Scientist: The surface this nanobody covers on the phosphocarrier protein HPr is a largely hydrophobic helical patch with a strand running beside it.

The target sequence is: MLRAALLTIQTAQNIVIVQEVVVKNQAGLHTRPAAAVVKLASRFKSDFFIEMQGVVINAKSIIGVMSLAAPKGTKLTLKLDGEDADEAARQLVEFFEQGFGEQ

The starting binder is: EVQLVESGGGLVQPGGSLRLSCAASGFTGSVILDGWFRQAPGQEREFVAAIKASDGSTDYSDSAEGRFTISRDNAKNTVYLQMNSLKPEDTGVYFCARLELRRGGRGHEVWGQGTQVTVSS

A model of the two together, with the target as the first chain:
Amino acid sequence: MLRAALLTIQTAQNIVIVQEVVVKNQAGLHTRPAAAVVKLASRFKSDFFIEMQGVVINAKSIIGVMSLAAPKGTKLTLKLDGEDADEAARQLVEFFEQGFGEQ
Amino acid sequence: EVQLVESGGGLVQPGGSLRLSCAASGFTGSVILDGWFRQAPGQEREFVAAIKASDGSTDYSDSAEGRFTISRDNAKNTVYLQMNSLKPEDTGVYFCARLELRRGGRGHEVWGQGTQVTVSS
Repeated sequence: MLRAALLTIQTAQNIVIVQEVVVKNQAGLHTRPAAAVVKLASRFKSDFFIEMQGVVINAKSIIGVMSLAAPKGTKLTLKLDGEDADEAARQLVEFFEQGFGEQ
Repeated sequence: EVQLVESGGGLVQPGGSLRLSCAASGFTGSVILDGWFRQAPGQEREFVAAIKASDGSTDYSDSAEGRFTISRDNAKNTVYLQMNSLKPEDTGVYFCARLELRRGGRGHEVWGQGTQVTVSS
């Protein structure tokens, strides 16, 4: 299948989601989509981390997400942990899959 | 232990200039990115400018583009923000921030405490 397997681990009523996405838009994860990712993620209580090429950053932090500077085609691993992690993952994955609303 | 300290803020008239400095100390990791952010009263903190440690490339918010310049002095471990053509809407507390790569591949962010910039006629 095209996506990494969804791993759900329930600990003390928290849900852990690990999901792989690919950057789809032509300009990549530049400043404007980075800010939008942080804003969307901040609507949820879950912790949100992104791993790229062995580096893990806090994806609720604008400087963290901006540091990725991921071009089109880059694979990223999203990690969400919290009571609303499944809904957070659904919305964040969809946002990546739509190329952040950019071509 | 890791500290970023901003300075250079103040009161300036519209059209004026200020140069902010961000002195870094106590760092144990490799710098990935330095940036400037600002927050006006009642507003969320917003991005202003960033500079990558690896190649010196920069990025700016729409409001900063053409007026502000971010730069680094590696010898002094200091990041600057030159602000020209200041407007009242630039008023706010300016924070510097750094992302560094720590052991285990973990990005670690550090924020300064901020310096006040007031642009008022």

How do they meet?

Colleague: Numbering sequentially along each chain, not by an antibody scheme, the binder's framework residues F37 and F47 cover target T31, I62, I63 and M66. CDR1 and CDR2 touch the same helical patch, while CDR3 reaches both the patch and the strand at target V55 and V56. All structures and binding effects here come from computation, not measurement. Each trial makes one edit to the template, the best design so far.

Scientist: Binder G105, in CDR3, makes a backbone-to-backbone hydrogen bond with target V56. Does G105Y leave affinity intact?

Colleague: No, predicted affinity drops sharply, and glycine stays. The variant has no reliable pose, so it is only an inference that an aromatic ring fits poorly beside the strand.

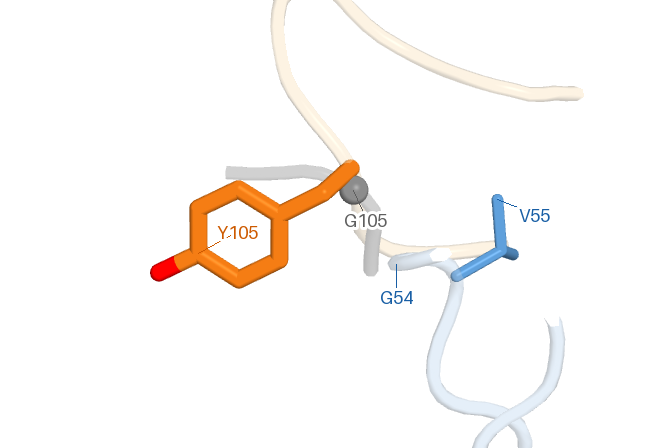
G105Y is shown near target G54 and V55, with the old side chain gray, the new one orange and target residues blue. The close-ups each come from a single predicted structure, whose polar contacts are dashed; the discussion ignores those that don't recur across predictions.

Scientist: Binder L33, in CDR1, rests against target I63, M66 and S67. Weaker or stronger with L33V?

Colleague: Weaker, in the prediction, so the edit is dropped. The binder's placement becomes uncertain. Valine, shorter and branched nearer the backbone, may give up leucine's packing without offering anything in return.

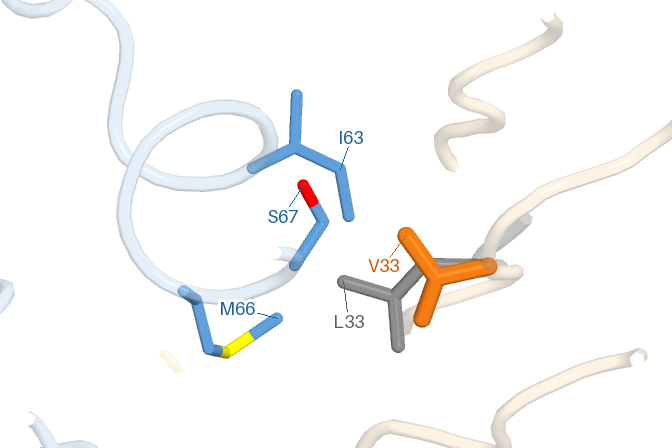
L33V is shown with target I63, M66 and S67.

Scientist: Binder G107, in CDR3, also pairs its backbone with target V56. Is G107R expected to increase affinity?

Colleague: No, a large decrease is expected, and the template stands. No dependable binding geometry emerges. Perhaps the loop lies too close to the strand here to accommodate a long side chain.

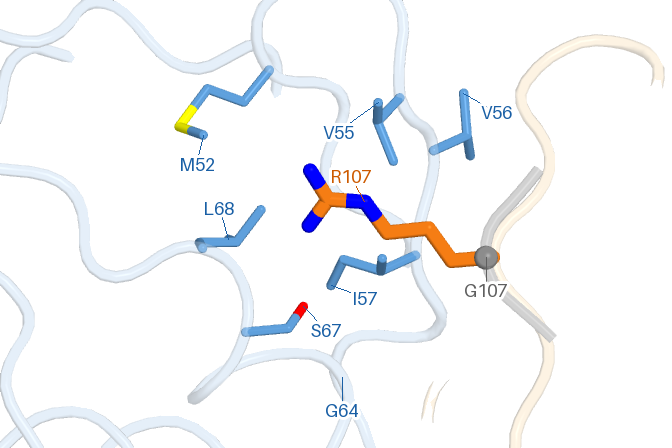
G107R is overlaid on the template's pose, among target residues including V55, V56, I57 and L68.

Scientist: Is L33Y, which puts a ring where the binder's leucine meets target I63, M66 and S67, a gain-of-affinity edit?

Colleague: No, it greatly reduces predicted affinity and is set aside. Its contacts cannot be assigned with confidence, but tyrosine is plausibly too bulky for the space against the helix.

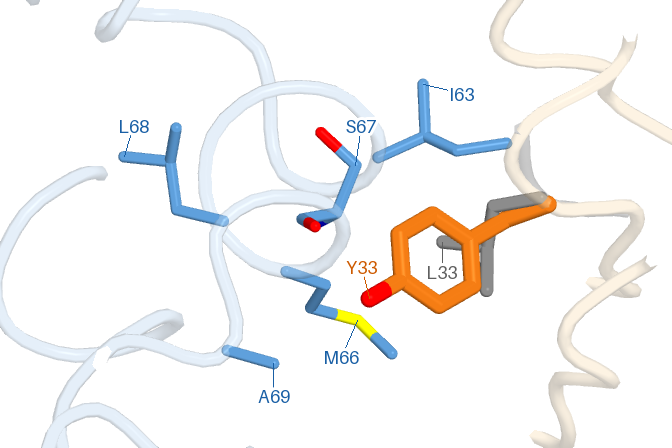
L33Y is overlaid on the template's pose, beside target I63, M66, S67, L68 and A69.

Scientist: Back at binder G105, the backbone partner of target V56, does G105N make the binder stick better?

Colleague: Yes, modelled binding improves, and N105 enters the template. The same backbone bond remains and no new contact appears, so the contacts don't explain the gain. Asparagine tolerates some backbone shapes typical of glycine while being less flexible, which might steady the loop.

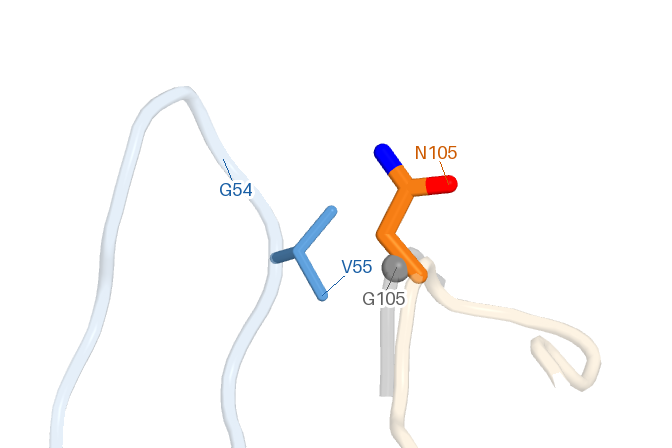
G105N is shown with target G54 and V55.

Scientist: Does N105D, swapping that amide for an acid at the residue bonded to target V56, preserve affinity?

Colleague: No, computed affinity falls steeply, so asparagine stays. There is no trustworthy pose to inspect. Since the two side chains are nearly the same size, the negative charge is the likely problem.

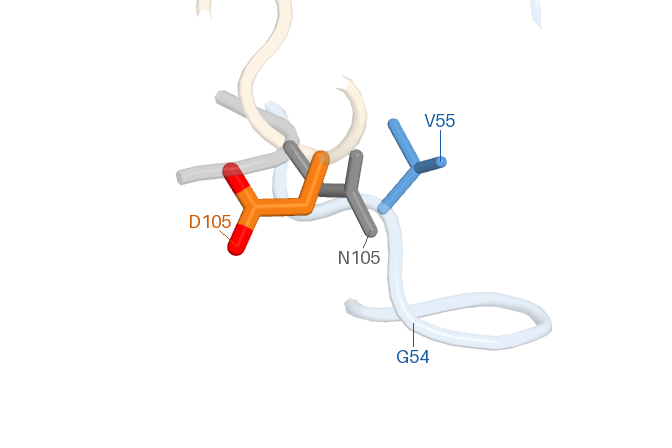
N105D is shown with target G54 and V55.

Scientist: Binder A50, in CDR2, only grazes target M66. Is the binder weaker or stronger with A50I?

Colleague: Much stronger, by prediction, and I50 joins the template. The isoleucine packs against target T31 and M66, and binder W111, in the framework, gains contact with target I62. The larger hydrophobic side chain probably fills a gap over the patch, burying surface that alanine cannot reach.

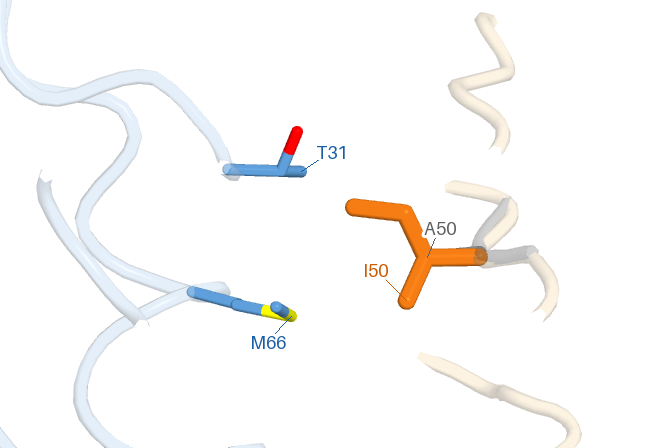
A50I is shown with target T31 and M66.

Scientist: Should we expect higher affinity from G107I, which gives a hydrophobic side chain to the glycine paired with target V56?

Colleague: No, a large loss is expected, and glycine stays. Isoleucine touches target V55, but both backbone bonds to V56 disappear. Binder L101 also loses target V55, and binder L33 loses target M66. The side chain seems to pry the loop from the strand, disturbing the wider interface.

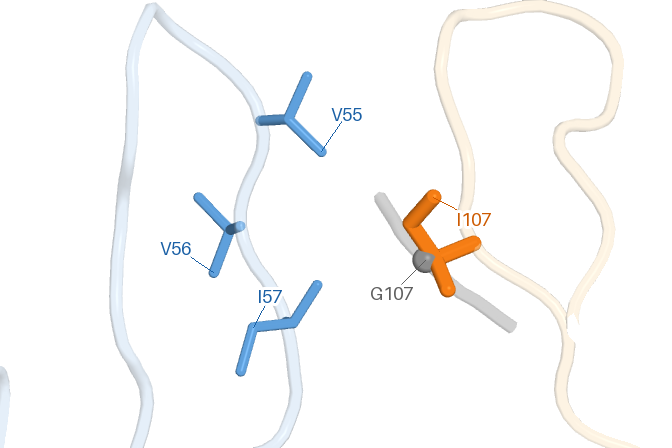
G107I is shown with target V55, V56 and I57.

Scientist: Binder R106, in CDR3, just brushes target F49 and V56. Does R106V bring a gain in affinity?

Colleague: No, predicted affinity is essentially unchanged, and the template keeps arginine. Valine makes only glancing contact with target V56. Neither side chain appears to contribute much, although the residues on both sides bond to the strand.

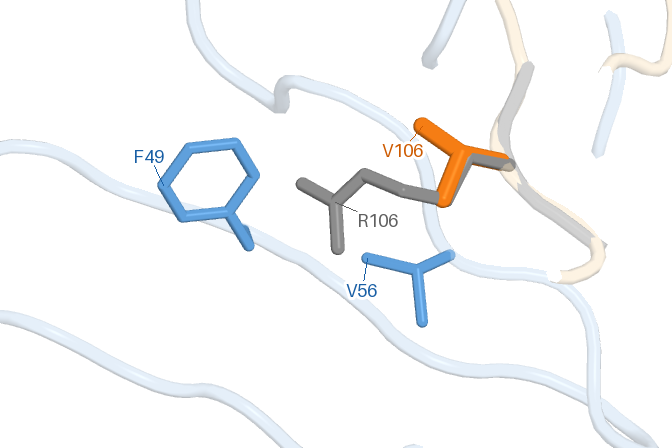
R106V is shown with target F49 and V56.

Scientist: Binder E109, in CDR3, hydrogen-bonds to target S61 and leans on I63. Does E109Y improve binding?

Colleague: No, modelled binding is far worse, and the edit is discarded. The complex has no convincing arrangement. A rigid ring presumably cannot place its hydroxyl where the carboxylate accepts the serine's hydrogen bond.

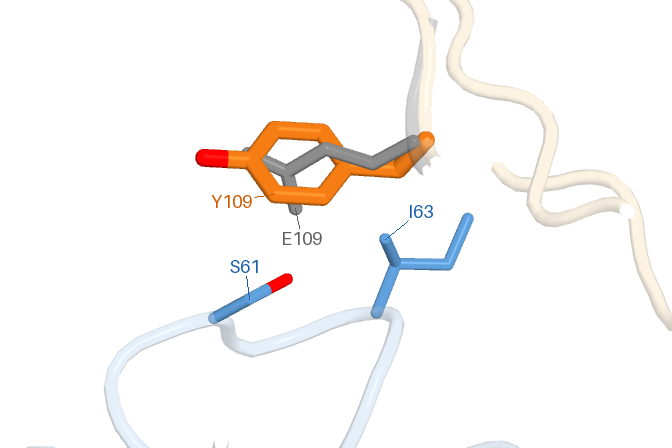
E109Y is overlaid on the template's pose, with target S61 and I63.

Scientist: Does affinity survive E109A, which trims away the side chain reaching target S61 and I63?

Colleague: No, predicted affinity drops heavily, so glutamate remains. The pose is again uncertain. With both a large and a small replacement faring badly, the loss of glutamate's own interactions is a better explanation than crowding alone.

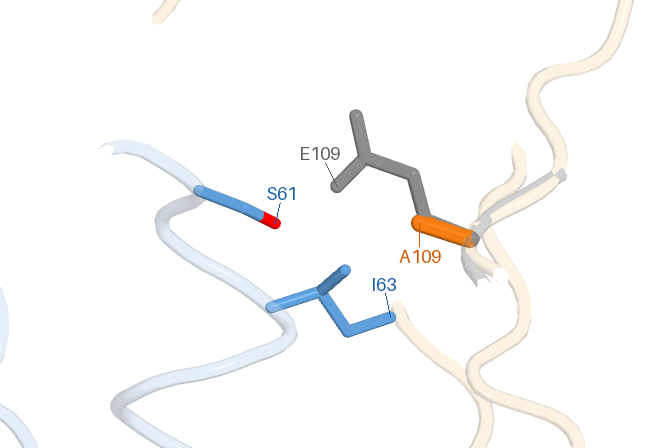
E109A is overlaid on the template's pose, with target S61 and I63.

Scientist: L33S puts a small polar residue in place of the leucine lying on target I63, M66 and S67. Weaker or stronger?

Colleague: Stronger, as computed, and S33 is carried forward. Serine trades the packing for a hydrogen bond to target S67. Its hydroxyl seems to suit this polar spot on the helix, supplying a bond that valine cannot, without tyrosine's bulk.

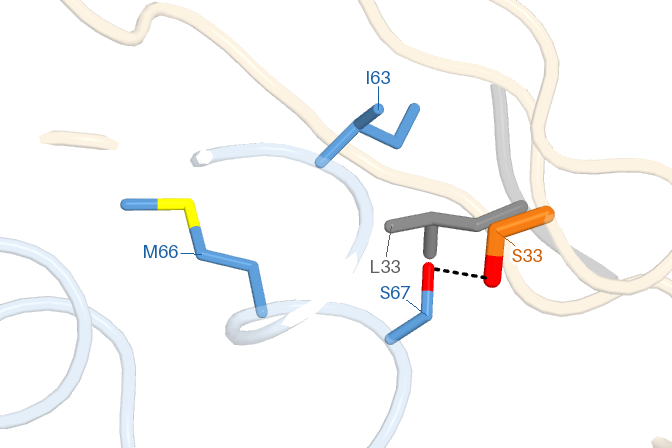
L33S is shown with target I63, M66 and S67.

Scientist: With binder S33 now bonded to target S67, is S33N expected to raise affinity?

Colleague: No, a steep decrease is expected, and serine stays. Asparagine still hydrogen-bonds to target S67 and also packs against it, so the contacts don't account for the loss. Its larger amide may be costly to fit or bury there.

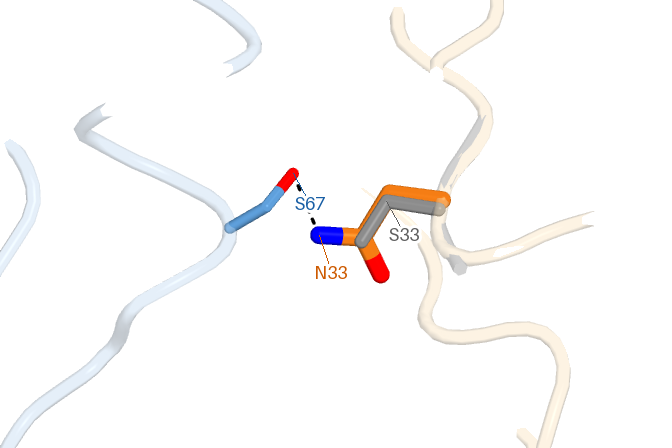
S33N is shown with target S67.

Scientist: Binder K52, in CDR2, skims target S67, L68 and A69. Is K52L an affinity-gaining edit?

Colleague: No, computed affinity is about the same, and lysine is retained. Leucine settles against target S67, and binder L99, in CDR3, picks up target I63. Hydrophobic contact with a polar serine may be worth little, and added contacts need not add affinity.

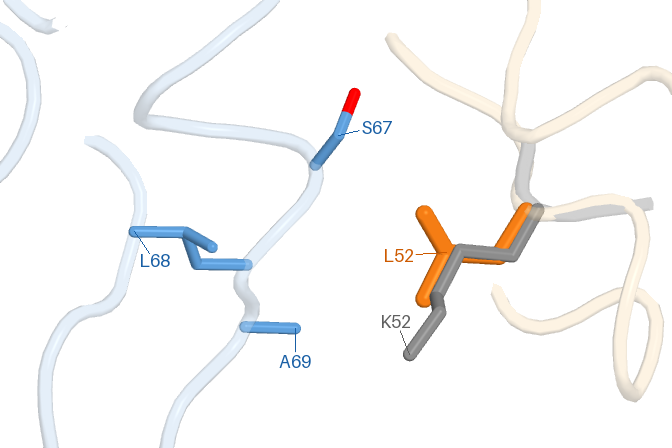
K52L is shown with target S67, L68 and A69.

Scientist: Binder D59, in CDR2, hydrogen-bonds to target T31 in the starting design but simply rests against it in the template. Does D59S make the binder hold more tightly?

Colleague: No, predicted binding stays roughly where it is, and so the template keeps aspartate. Serine scarcely reaches target T31, which suggests that this contact and the negative charge matter little.

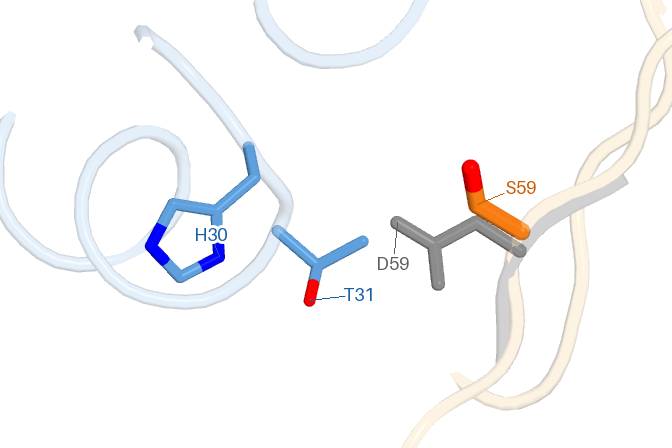
D59S is shown with target H30 and T31.

Scientist: Does N105R, placing a positive charge on the residue whose backbone pairs with target V56, leave affinity intact?

Colleague: Yes, modelled affinity is intact, but with no clear gain asparagine stays. Arginine keeps the backbone pairing, hydrogen-bonds to the backbone of target Q53 and G54, and lies along G54 and V55. The cost of ordering a flexible side chain may cancel those additions. Size alone, then, seems not to explain the tyrosine result here.

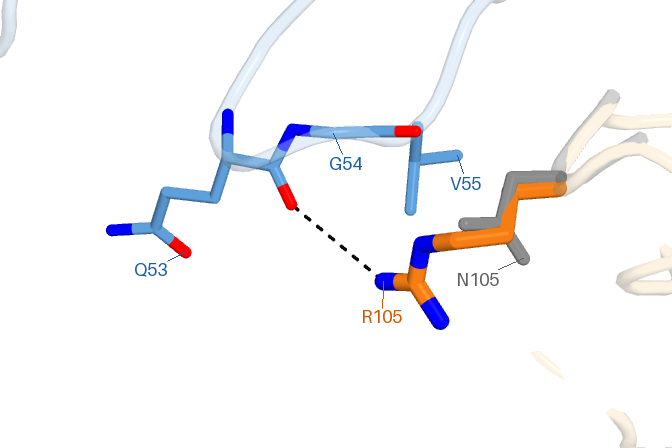
N105R is shown with target Q53, G54 and V55.

Scientist: Binder L101, in CDR3, sits against target V55. Is binding weaker or stronger with L101D?

Colleague: Far weaker, by prediction, so leucine is kept. Aspartate hardly touches target V55, and binder D59 loses its contact with target T31. A charged group probably makes a poor cover for valine, which offers nothing to replace the water it would have to shed.

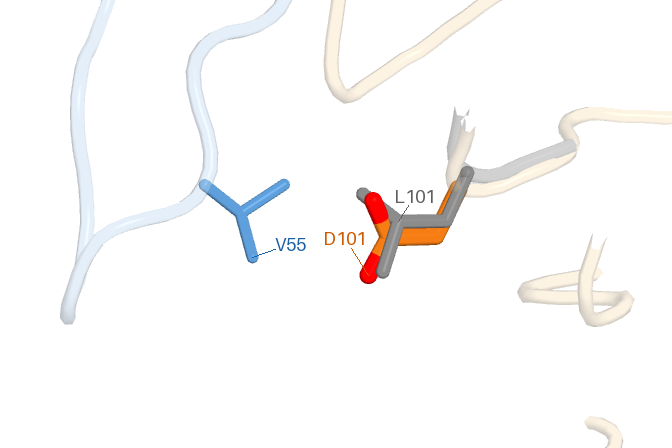
L101D is shown with target V55.

Scientist: In the current template, binder I50 packs against target I63 and M66. Is the reversion I50A expected to increase affinity?

Colleague: No, a large decrease is expected, and isoleucine stays. Alanine holds no consistent contact with the target. This supports the idea that filling that space matters, with either leucine or serine at binder position 33.

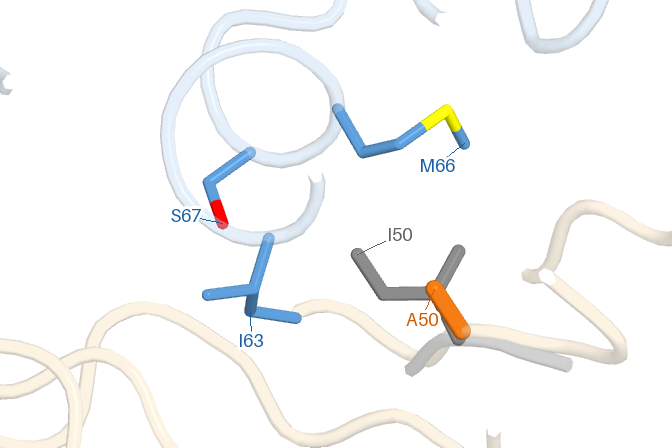
I50A is shown with target I63, M66 and S67.

Scientist: Which design is best overall?

Colleague: The one carrying L33S, A50I and G105N. It is predicted to bind far better than the start, and its interface is modelled with confidence.

Its sequence is: EVQLVESGGGLVQPGGSLRLSCAASGFTGSVISDGWFRQAPGQEREFVAIIKASDGSTDYSDSAEGRFTISRDNAKNTVYLQMNSLKPEDTGVYFCARLELRRGNRGHEVWGQGTQVTVSS

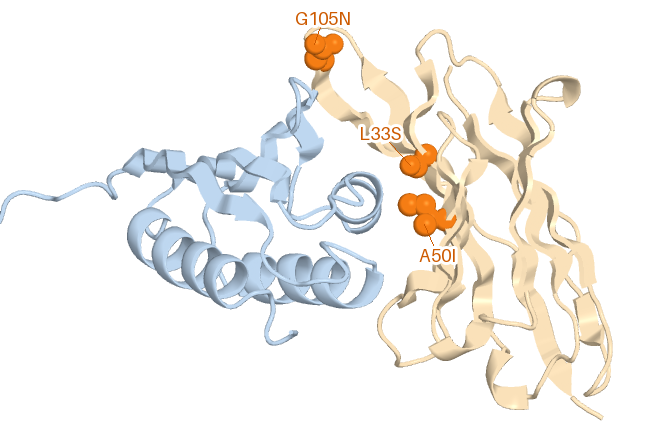
The whole final complex is shown with the target pale blue, the binder pale orange and the side chains changed by L33S, A50I and G105N as orange spheres.

Scientist: What does this target want from a binder?

Colleague: Over the helical patch, the predictions favor hydrophobic cover, especially a side chain such as isoleucine at binder position 50 against target I63 and M66. Binder F37, F47, L99 and W111 complete that cover, though no trial tests them. The target's serines are best met by polar partners: binder E109 for target S61, and the small binder S33 for target S67.

Along the strand, they favor backbone pairing with target V56, supported by glycine at binder position 107 and asparagine or arginine at 105, with a hydrophobic leucine at 101 covering target V55. Binder positions 52, 59 and 106 tolerate the edits tried.

In the binder, the predictions argue against acids at 101 or 105, tyrosine at 105, bulk at 107, alanine at 50, giving up glutamate at 109, and valine, asparagine or tyrosine at 33.